# A Nanobody on the C-Terminal Face of Thioredoxin Domain-Containing Protein 17

The surface covered by this nanobody lay mostly near the C-terminus of thioredoxin domain-containing protein 17. There a strand and short helices presented a patch of leucines and methionines, bordered by acidic side chains and lysines. All structures and binding outcomes described here were computed, and none was measured by experiment.

Target sequence: MAHYEEVNVRGYDEFCQAVSERKGKDIFAYFSGDKDASGKSWCPDCVTAEPIVRGQMSHLPEGSVFIYCQVGERAYWKDSTNAFKKTLKLSGVPTLLRYGTPQKLVEEECFKADLVRMMFTED

Starting nanobody: QVQLQESGGGLVQPGGSLRLSCAASGSDISGGIMGWYRQAPGKQREPVAISTSSGIPFYAEPVKGRFTISRDNAQNKVYLQMNSLKPEDTAVYYCWLWEGPSRKESWGQGTQVTVSS

Predicted starting complex, target first:
């Protein structure tokens, strides 16, 4: 069983703080539209992807960090000037990426368990 | 209907190289994920190398550093350069396409790669 730290944040500032506190660690980040009170994201692809991504988390490298980041409400996300799109250059949700590398999976790419596992295990 | 046709397989000595090619027809691959799986006798088909629609490559551990995936969206093709081949790379190699919008999976018929002295 892989030992990894899971961190739950919301918004760009909390994401940045979580990253800054974990310098030198392998950081994997999953960006999803905000969940409502029932725990369901406004993003249908995020709802589909999350169980697939979580199903592969046993493959995360020992000592790595998994950051689950809610990007905000739908209206905020659709604003092209939001910090996730401007600064992190995110093009869609869900996005799963290995922070500090070009490795990322966007939208329906997150539906492929084999690809998620390869991202977690590629080094 | 999307059709995938592999070529470039064959018999090669250990340490040798092969370049696999896969031509897609019936769909534009620029929006899809493409790559290569392989299946050795008695084993399950396993991923080898996959390129995202934007061209970001992912590799299985046993092939990392030896295999390189690339794609040519203009010609609707994907390639696998296989260097430093080992007997354990012996398998049928399948081209694979995942079409994001339709969520459809397509497979080629496979090309045999045999690494033996």
């Amino acid at each position: 069983m892989a030992h990894y730290e899971e961190v739950n944040v919301r918004g760009y500032d909390e994401f940045c703080q979580a990253v800054s506190e974990r310098k030198g660690k392998d950081i994997f980040a999953y960006f999803s539209g905000d969940k409502d009170a029932s725990g369901k994201s406004w993003c249908p692809d995020c709802v589909t992807a999350e169980p697939i991504v979580r199903g592969q988390m046993s493959h995360l490298p020992e000592g790595s960090v998994f950051i689950y980041c809610q990007v905000g409400e739908r209206a905020y996300w659709k604003d092209s000037t939001n910090a996730f799109k401007k600064t992190l250059k995110l093009s869609g949700v869900p996005t799963l990426l290995r922070y500090g590398t070009p490795q990322k999976l966007v939208e329906e790419e997150c539906f492929k368990a084999d690809l998620v596992r390869m991202m977690f295990t590629e080094d | 209907q999307v059709q995938l046709q592999e070529s470039g397989g064959g018999l090669v000595q250990p340490g040798g190289s092969l370049r696999l090619s896969c031509a897609a027809s019936g769909s534009d691959i620029s929006g899809g994920i493409m790559g290569w799986y392989r299946q050795a006798p008695g084993k399950q088909r396993e991923p080898v190398a996959i390129s995202t629609s934007s061209g970001i490559p992912f590799y299985a551990e046993p092939v990392k550093g030896r295999f390189t995936i690339s794609r040519d969206n203009a010609q609707n093709k994907v390639y696998l350069q296989m260097n430093s081949l080992k007997p354990e790379d012996t398998a049928v190699y399948y081209c694979w396409l995942w079409e994001g919008p339709s969520r459809k999976e397509s497979w080629g018929q496979g090309t045999q790669v045999t690494v033996s002295s």

Numbering ran sequentially along each chain, without an antibody scheme. Of the nanobody's three binding loops, CDR2 covered the hydrophobic patch, CDR1 touched its edge and CDR3 met the charged border, with framework residues adding contacts alongside. Each step applied one or more swaps to the template, meaning the best design so far, which only a better variant could replace.

## The loops around the charged border

The first step changed binder Glu105 to Trp, removing a CDR3 carboxylate that formed a salt bridge with target Lys112. Carrying this swap, the binder was predicted to attach far less firmly. The complex could no longer be modelled reliably, perhaps because a bulky, neutral ring had replaced the lysine's charge partner.

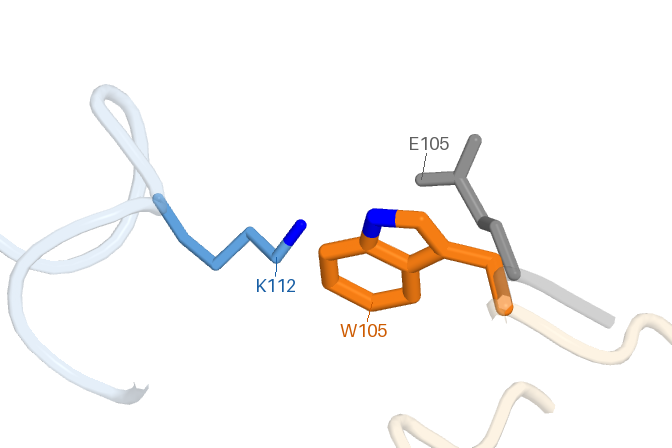
Binder Glu105 to Trp beside target Lys112, with the old side chain gray, the new one orange and the target's residues blue. Dashes in these pictures mark polar contacts in a single prediction; the description keeps to bonds found in a majority of the models.

Next came Ser53 to Ala in the binder's CDR2, where the serine only grazed target Glu109. With alanine in place, the modelled binder engaged the target less well than the template did. Alanine grazed the same glutamate, so the contacts did not explain the cost of removing the hydroxyl.

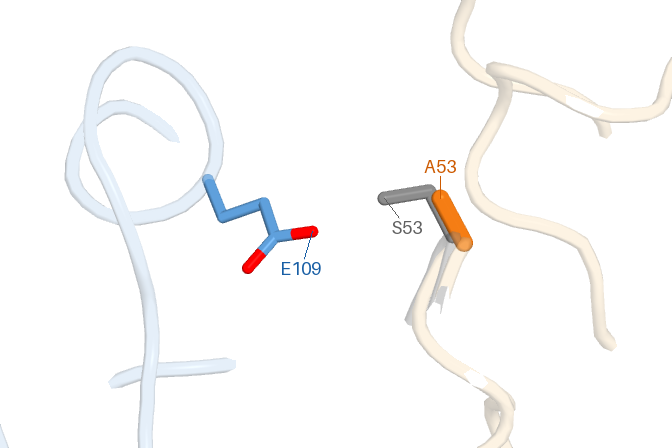
Binder Ser53 to Ala beside target Glu109.

In CDR1, binder Gly31 to Ser altered a residue with no persistent contact to the target. The predicted hold stayed about the same. Serine found no steady partner either, which suggested that the position lay outside the working interface, and the template kept its glycine.

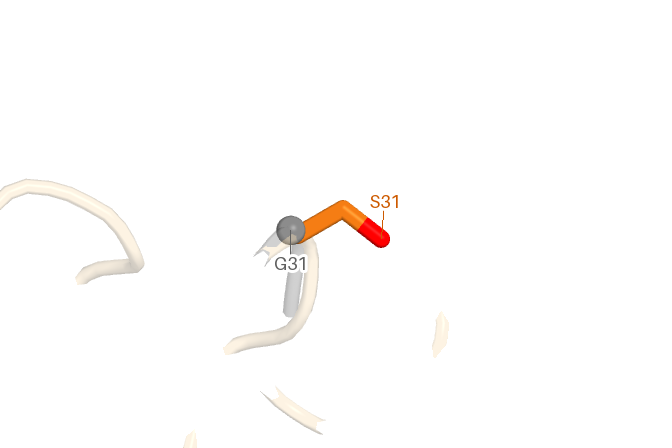
Binder Gly31 to Ser, with no target residue near enough to be drawn.

## The hydrophobic patch and its flanks

The following step combined binder Phe58 to Glu, Tyr59 to Leu and Trp98 to Gln. In CDR2, the phenylalanine rested against target Gln103, Leu105, Leu115, Met118 and Met119, and the tyrosine's backbone was hydrogen-bonded to target Glu122. The CDR3 tryptophan lay against target Lys112. The resulting interface was judged likely to be far worse than the template's, and no dependable binding geometry emerged. Placing a carboxylate among leucines and methionines was a plausible cause, although the swaps were not tested separately.

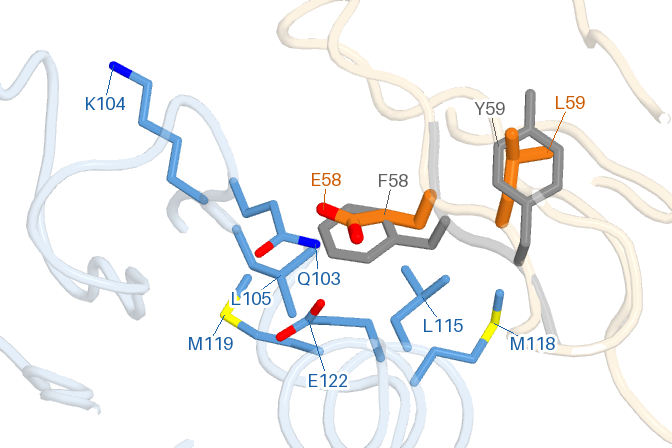
Binder Phe58 to Glu and Tyr59 to Leu, with target Gln103, Leu105, Leu115, Met118, Met119 and Glu122.

Binder Arg103 to Trp replaced a CDR3 residue that formed a salt bridge with target Asp45 and leaned on target Phe111. The prediction flagged a possible loss of affinity. Tryptophan touched target Glu108 in place of those partners, and the backbone bond from binder Tyr59 to target Glu122 also disappeared. The new ring contact apparently did not compensate for what the long, positive side chain had provided.

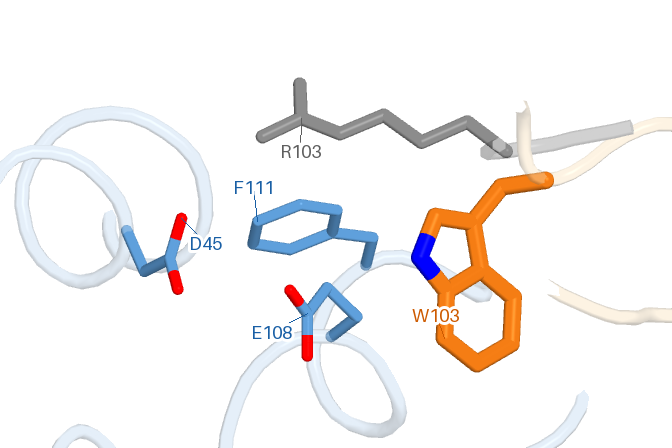
Binder Arg103 to Trp among target Asp45, Glu108 and Phe111.

In the same loop, binder Pro101 to Ile changed a residue that just brushed target Glu108. The calculation indicated that this swap would probably compromise binding. Isoleucine made no stable contact with the target. Since proline restricts the backbone, its value may have lain in shaping CDR3.

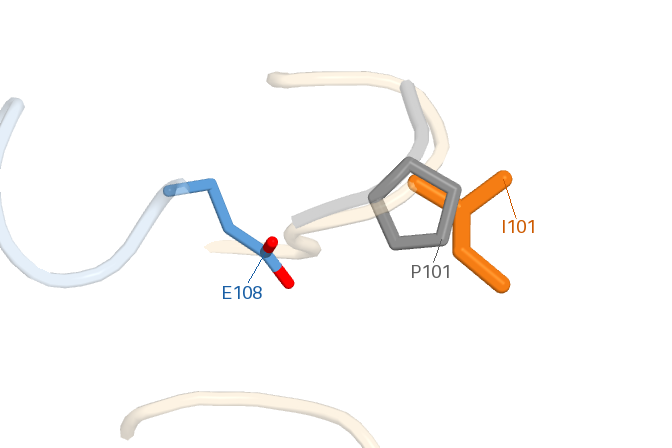
Binder Pro101 to Ile near target Glu108.

Binder Ile50 to Phe enlarged a CDR2 side chain that sat against target Leu115 and Met118. Carrying the ring, the binder was expected to attach less firmly. Phenylalanine kept both partners, but binder Ile56 left target Lys104, binder Phe58 left target Leu115, and binder Tyr59 lost its backbone bond to target Glu122. The extra bulk seemed to have unsettled the rest of CDR2.

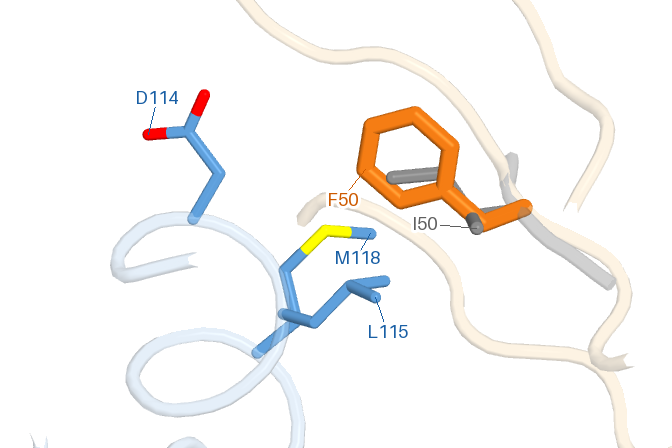
Binder Ile50 to Phe with target Asp114, Leu115 and Met118.

Another step joined binder Thr52 to Ile, Phe58 to Trp and Gly100 to Ser. The CDR2 threonine had contacted target Glu109, the phenylalanine had covered the hydrophobic patch, and the CDR3 glycine had skimmed target Glu108. With these swaps in place, predicted engagement fell far below the template's, and the binder could not be positioned with confidence. An oversized ring or the loss of a hydroxyl beside a carboxylate could have contributed, but neither was isolated.

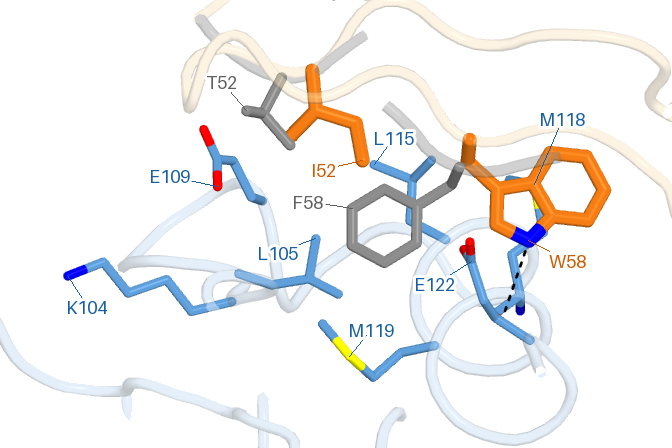
Binder Phe58 to Trp and Thr52 to Ile, with target Leu105, Glu109, Leu115, Met118 and Met119.

Binder Pro57 to Ala, Phe58 to Leu and Trp98 to Phe were then made together. The CDR2 proline had lightly touched target Glu122, next to the phenylalanine on the patch, while the tryptophan had rested on target Lys112. With all three present, the binder's hold was predicted to loosen greatly.

Alanine kept the proline's light touch, and binder Phe98 met target Glu108 and Lys112. Binder Leu58, however, reached only target Gln103 and Met119. Binder Thr52 also lost target Glu109, and binder Ile56 shifted from target Lys104 to Gln103. Poorer coverage of the patch was a reasonable explanation, though the accompanying swaps left it unproven.

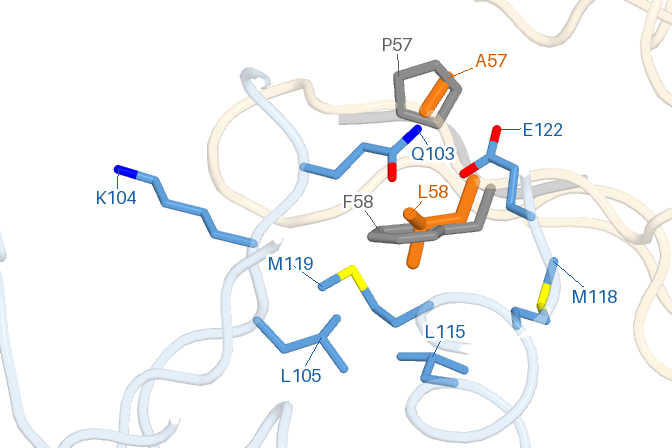
Binder Phe58 to Leu and Pro57 to Ala, with target Gln103, Leu105, Leu115, Met118, Met119 and Glu122.

## CDR1 and CDR2 between target Glu109 and the patch

Binder Ser53 to Gly removed the side chain from the CDR2 position that grazed target Glu109. The computed interface was likely far worse than that of the template, which was still the starting design. Glycine retained the faint contact, so the contacts offered no explanation. Added backbone freedom might have accounted for a larger penalty than alanine had incurred.

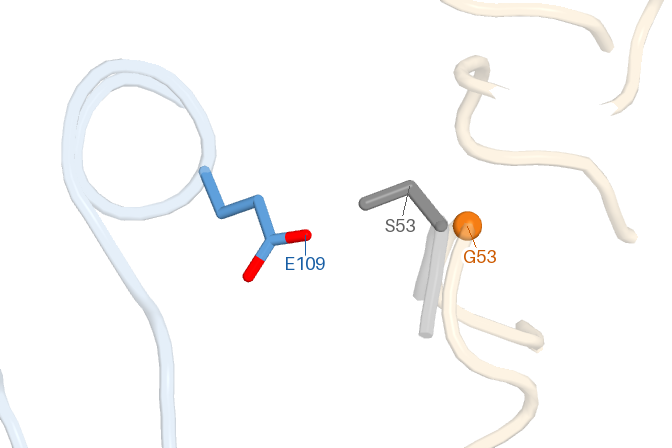
Binder Ser53 to Gly beside target Glu109.

Binder Ile33 to Val shortened by one carbon a CDR1 side chain that lay against target Glu109 and Leu115. The prediction flagged a possible gain in affinity, and this variant became the template. Valine kept the glutamate contact and gave up the leucine. Meanwhile binder Trp98 gained a hydrogen bond to the backbone of target Glu108 and a contact with target Phe111, and binder Pro101 settled against target Glu108. The smaller side chain may have let CDR3 seat more closely.

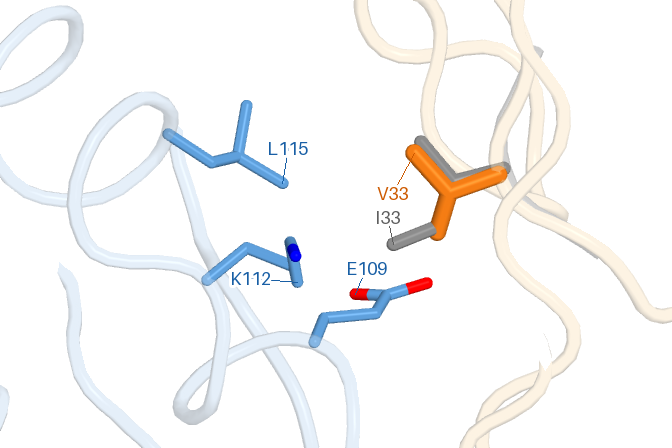
Binder Ile33 to Val with target Glu109, Lys112 and Leu115.

On this template, binder Ile56 to Leu, Phe58 to Ala and Tyr59 to Asp were combined in CDR2. The old residues had contacted target Lys104, the hydrophobic patch and target Glu122, respectively. According to the calculation, binding would probably be severely compromised. No reliable arrangement of the complex was found. Alanine presumably left the patch uncovered, and aspartate may have been repelled by the nearby glutamate, but their effects could not be separated.

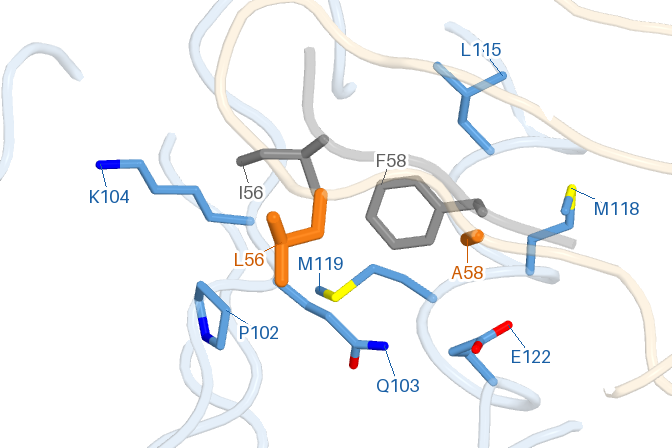
Binder Phe58 to Ala and Ile56 to Leu, with target Gln103, Lys104, Leu115, Met118 and Met119.

## CDR3 and CDR2 around target Glu108 and Glu109

Binder Gly100 to Lys put a long, positive side chain where CDR3 had only skimmed target Glu108. Carrying it, the binder was predicted to attach about as firmly as before, and the template stayed unchanged. Lysine lay against target Glu108 and Glu109 and formed a salt bridge with the latter. However, binder Trp98 traded its hydrogen bond and its contact with target Phe111 for simple packing against target Glu108, from which binder Pro101 withdrew. The gains and losses appeared to cancel.

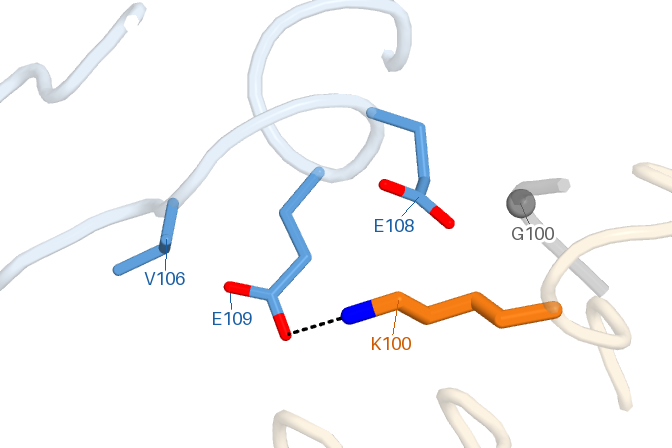
Binder Gly100 to Lys with target Val106, Glu108 and Glu109.

The next step brought together binder Thr52 to Arg, Phe58 to Tyr and Arg103 to Thr. In the template these residues rested on target Glu109, the hydrophobic patch and target Phe111, respectively. With the swaps in place, modelled engagement was far poorer, and the binder's placement became uncertain. Crowding by the new arginine, a hydroxyl on the nonpolar patch and a shorter reach from CDR3 were all possible causes.

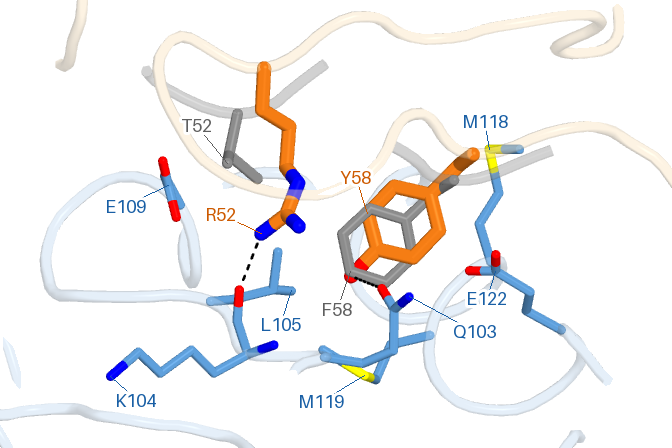
Binder Phe58 to Tyr and Thr52 to Arg, with target Gln103, Leu105, Glu109, Met118 and Met119.

Binder Gly100 to Glu introduced a carboxylate at the CDR3 position that skimmed target Glu108. With glutamate present, the binder's hold was expected to loosen sharply. The new side chain touched target Glu108 and brought its negative charge close to both that residue and target Glu109. Binder Trp98 lost its hydrogen bond and binder Pro101 its packing. Lysine had been tolerated despite those same losses, so charge repulsion was the likely difference.

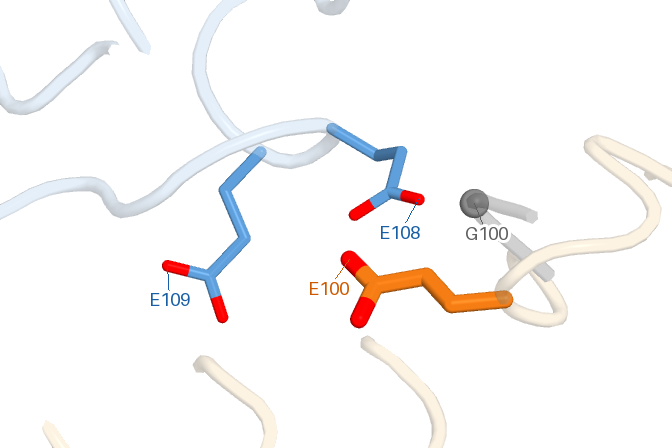
Binder Gly100 to Glu beside target Glu108 and Glu109.

Within CDR3, binder Trp98 to Phe, Gly100 to Lys and Glu105 to Asp were then combined. The tryptophan had bonded to the backbone of target Glu108 and lain against target Phe111 and Lys112. The glycine had scarcely reached target Glu108, and the glutamate had paired with target Lys112. The computed interface was likely better than the template's, and all three swaps were carried forward.

Binder Phe98 contacted target Glu108 and Lys112, and binder Asp105 preserved the salt bridge to that lysine. Binder Lys100 lay along target Glu108 and paired with target Glu109, while binder Pro101 lost its packing. The shorter neighbours may have let the loop profit from the new lysine, which alone had been neutral, but no single swap could be credited.

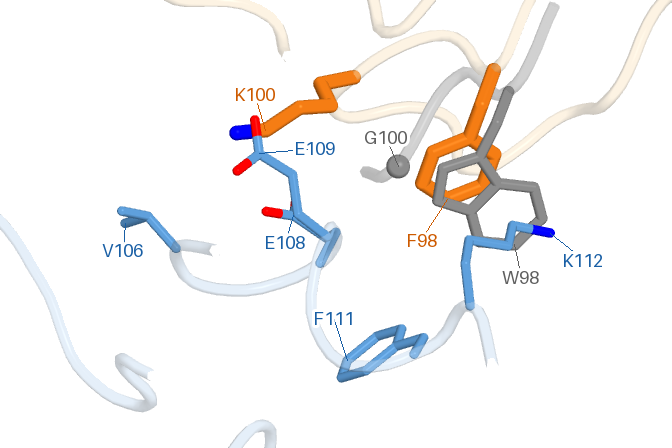
Binder Trp98 to Phe and Gly100 to Lys, with target Val106, Glu108, Glu109, Phe111 and Lys112.

Binder Ser53 to Ala was tried again on the new template, where the serine was hydrogen-bonded to target Glu109 through both backbone and side chain. The prediction suggested little or no change in affinity, and serine was retained. Alanine kept only the backbone bond. The same swap had been costly earlier, and the contacts did not settle why, although binder Lys100 may now have secured the glutamate well enough to make the hydroxyl dispensable.

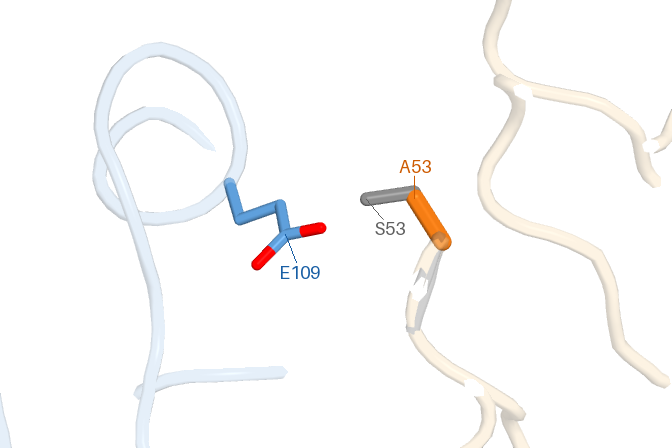
Binder Ser53 to Ala, shown with target Glu109.

## The interface as a whole

The best design carried Ile33 to Val, Trp98 to Phe, Gly100 to Lys and Glu105 to Asp. It was predicted to bind better than the starting nanobody, and its interface was modelled with confidence.

Final nanobody: QVQLQESGGGLVQPGGSLRLSCAASGSDISGGVMGWYRQAPGKQREPVAISTSSGIPFYAEPVKGRFTISRDNAQNKVYLQMNSLKPEDTAVYYCWLFEKPSRKDSWGQGTQVTVSS

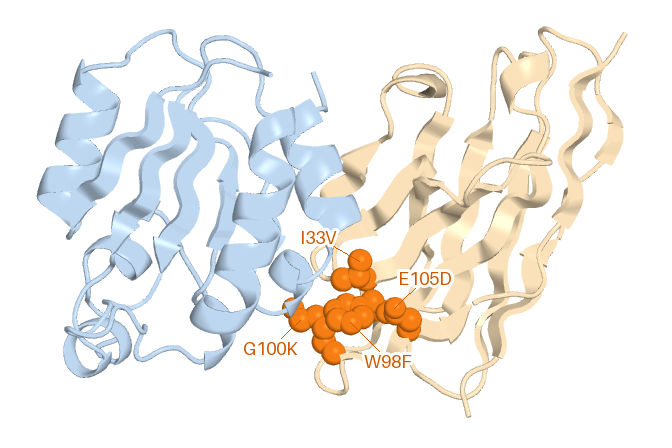
The final complex, with the target pale blue, the binder pale orange and the side chains that differ from the start as orange spheres.

Over the target's leucines and methionines, the predictions favored closely fitted nonpolar side chains, namely binder Ile50 and Phe58. Every variant that replaced Phe58 fared far worse, though each carried other swaps too. Around this center, binder Tyr37 and Pro47 met target Asp114, while binder Lys64 and the Tyr59 backbone met target Glu122. The framework positions were never varied.

At the border, the predictions favored complementary charges: an acid at binder position 105 for target Lys112, binder Arg103 for target Asp45 and Glu108, and binder Lys100 for target Glu109 when accompanied by binder Phe98 and Asp105. Within the binder they also preferred valine to isoleucine at position 33 and proline to isoleucine at 101, with serine the safest choice at 53. The binder changes they counselled against were large aromatic rings at 50, 103 or 105, glycine at 53, and a negative charge at 100 facing the target's paired glutamates.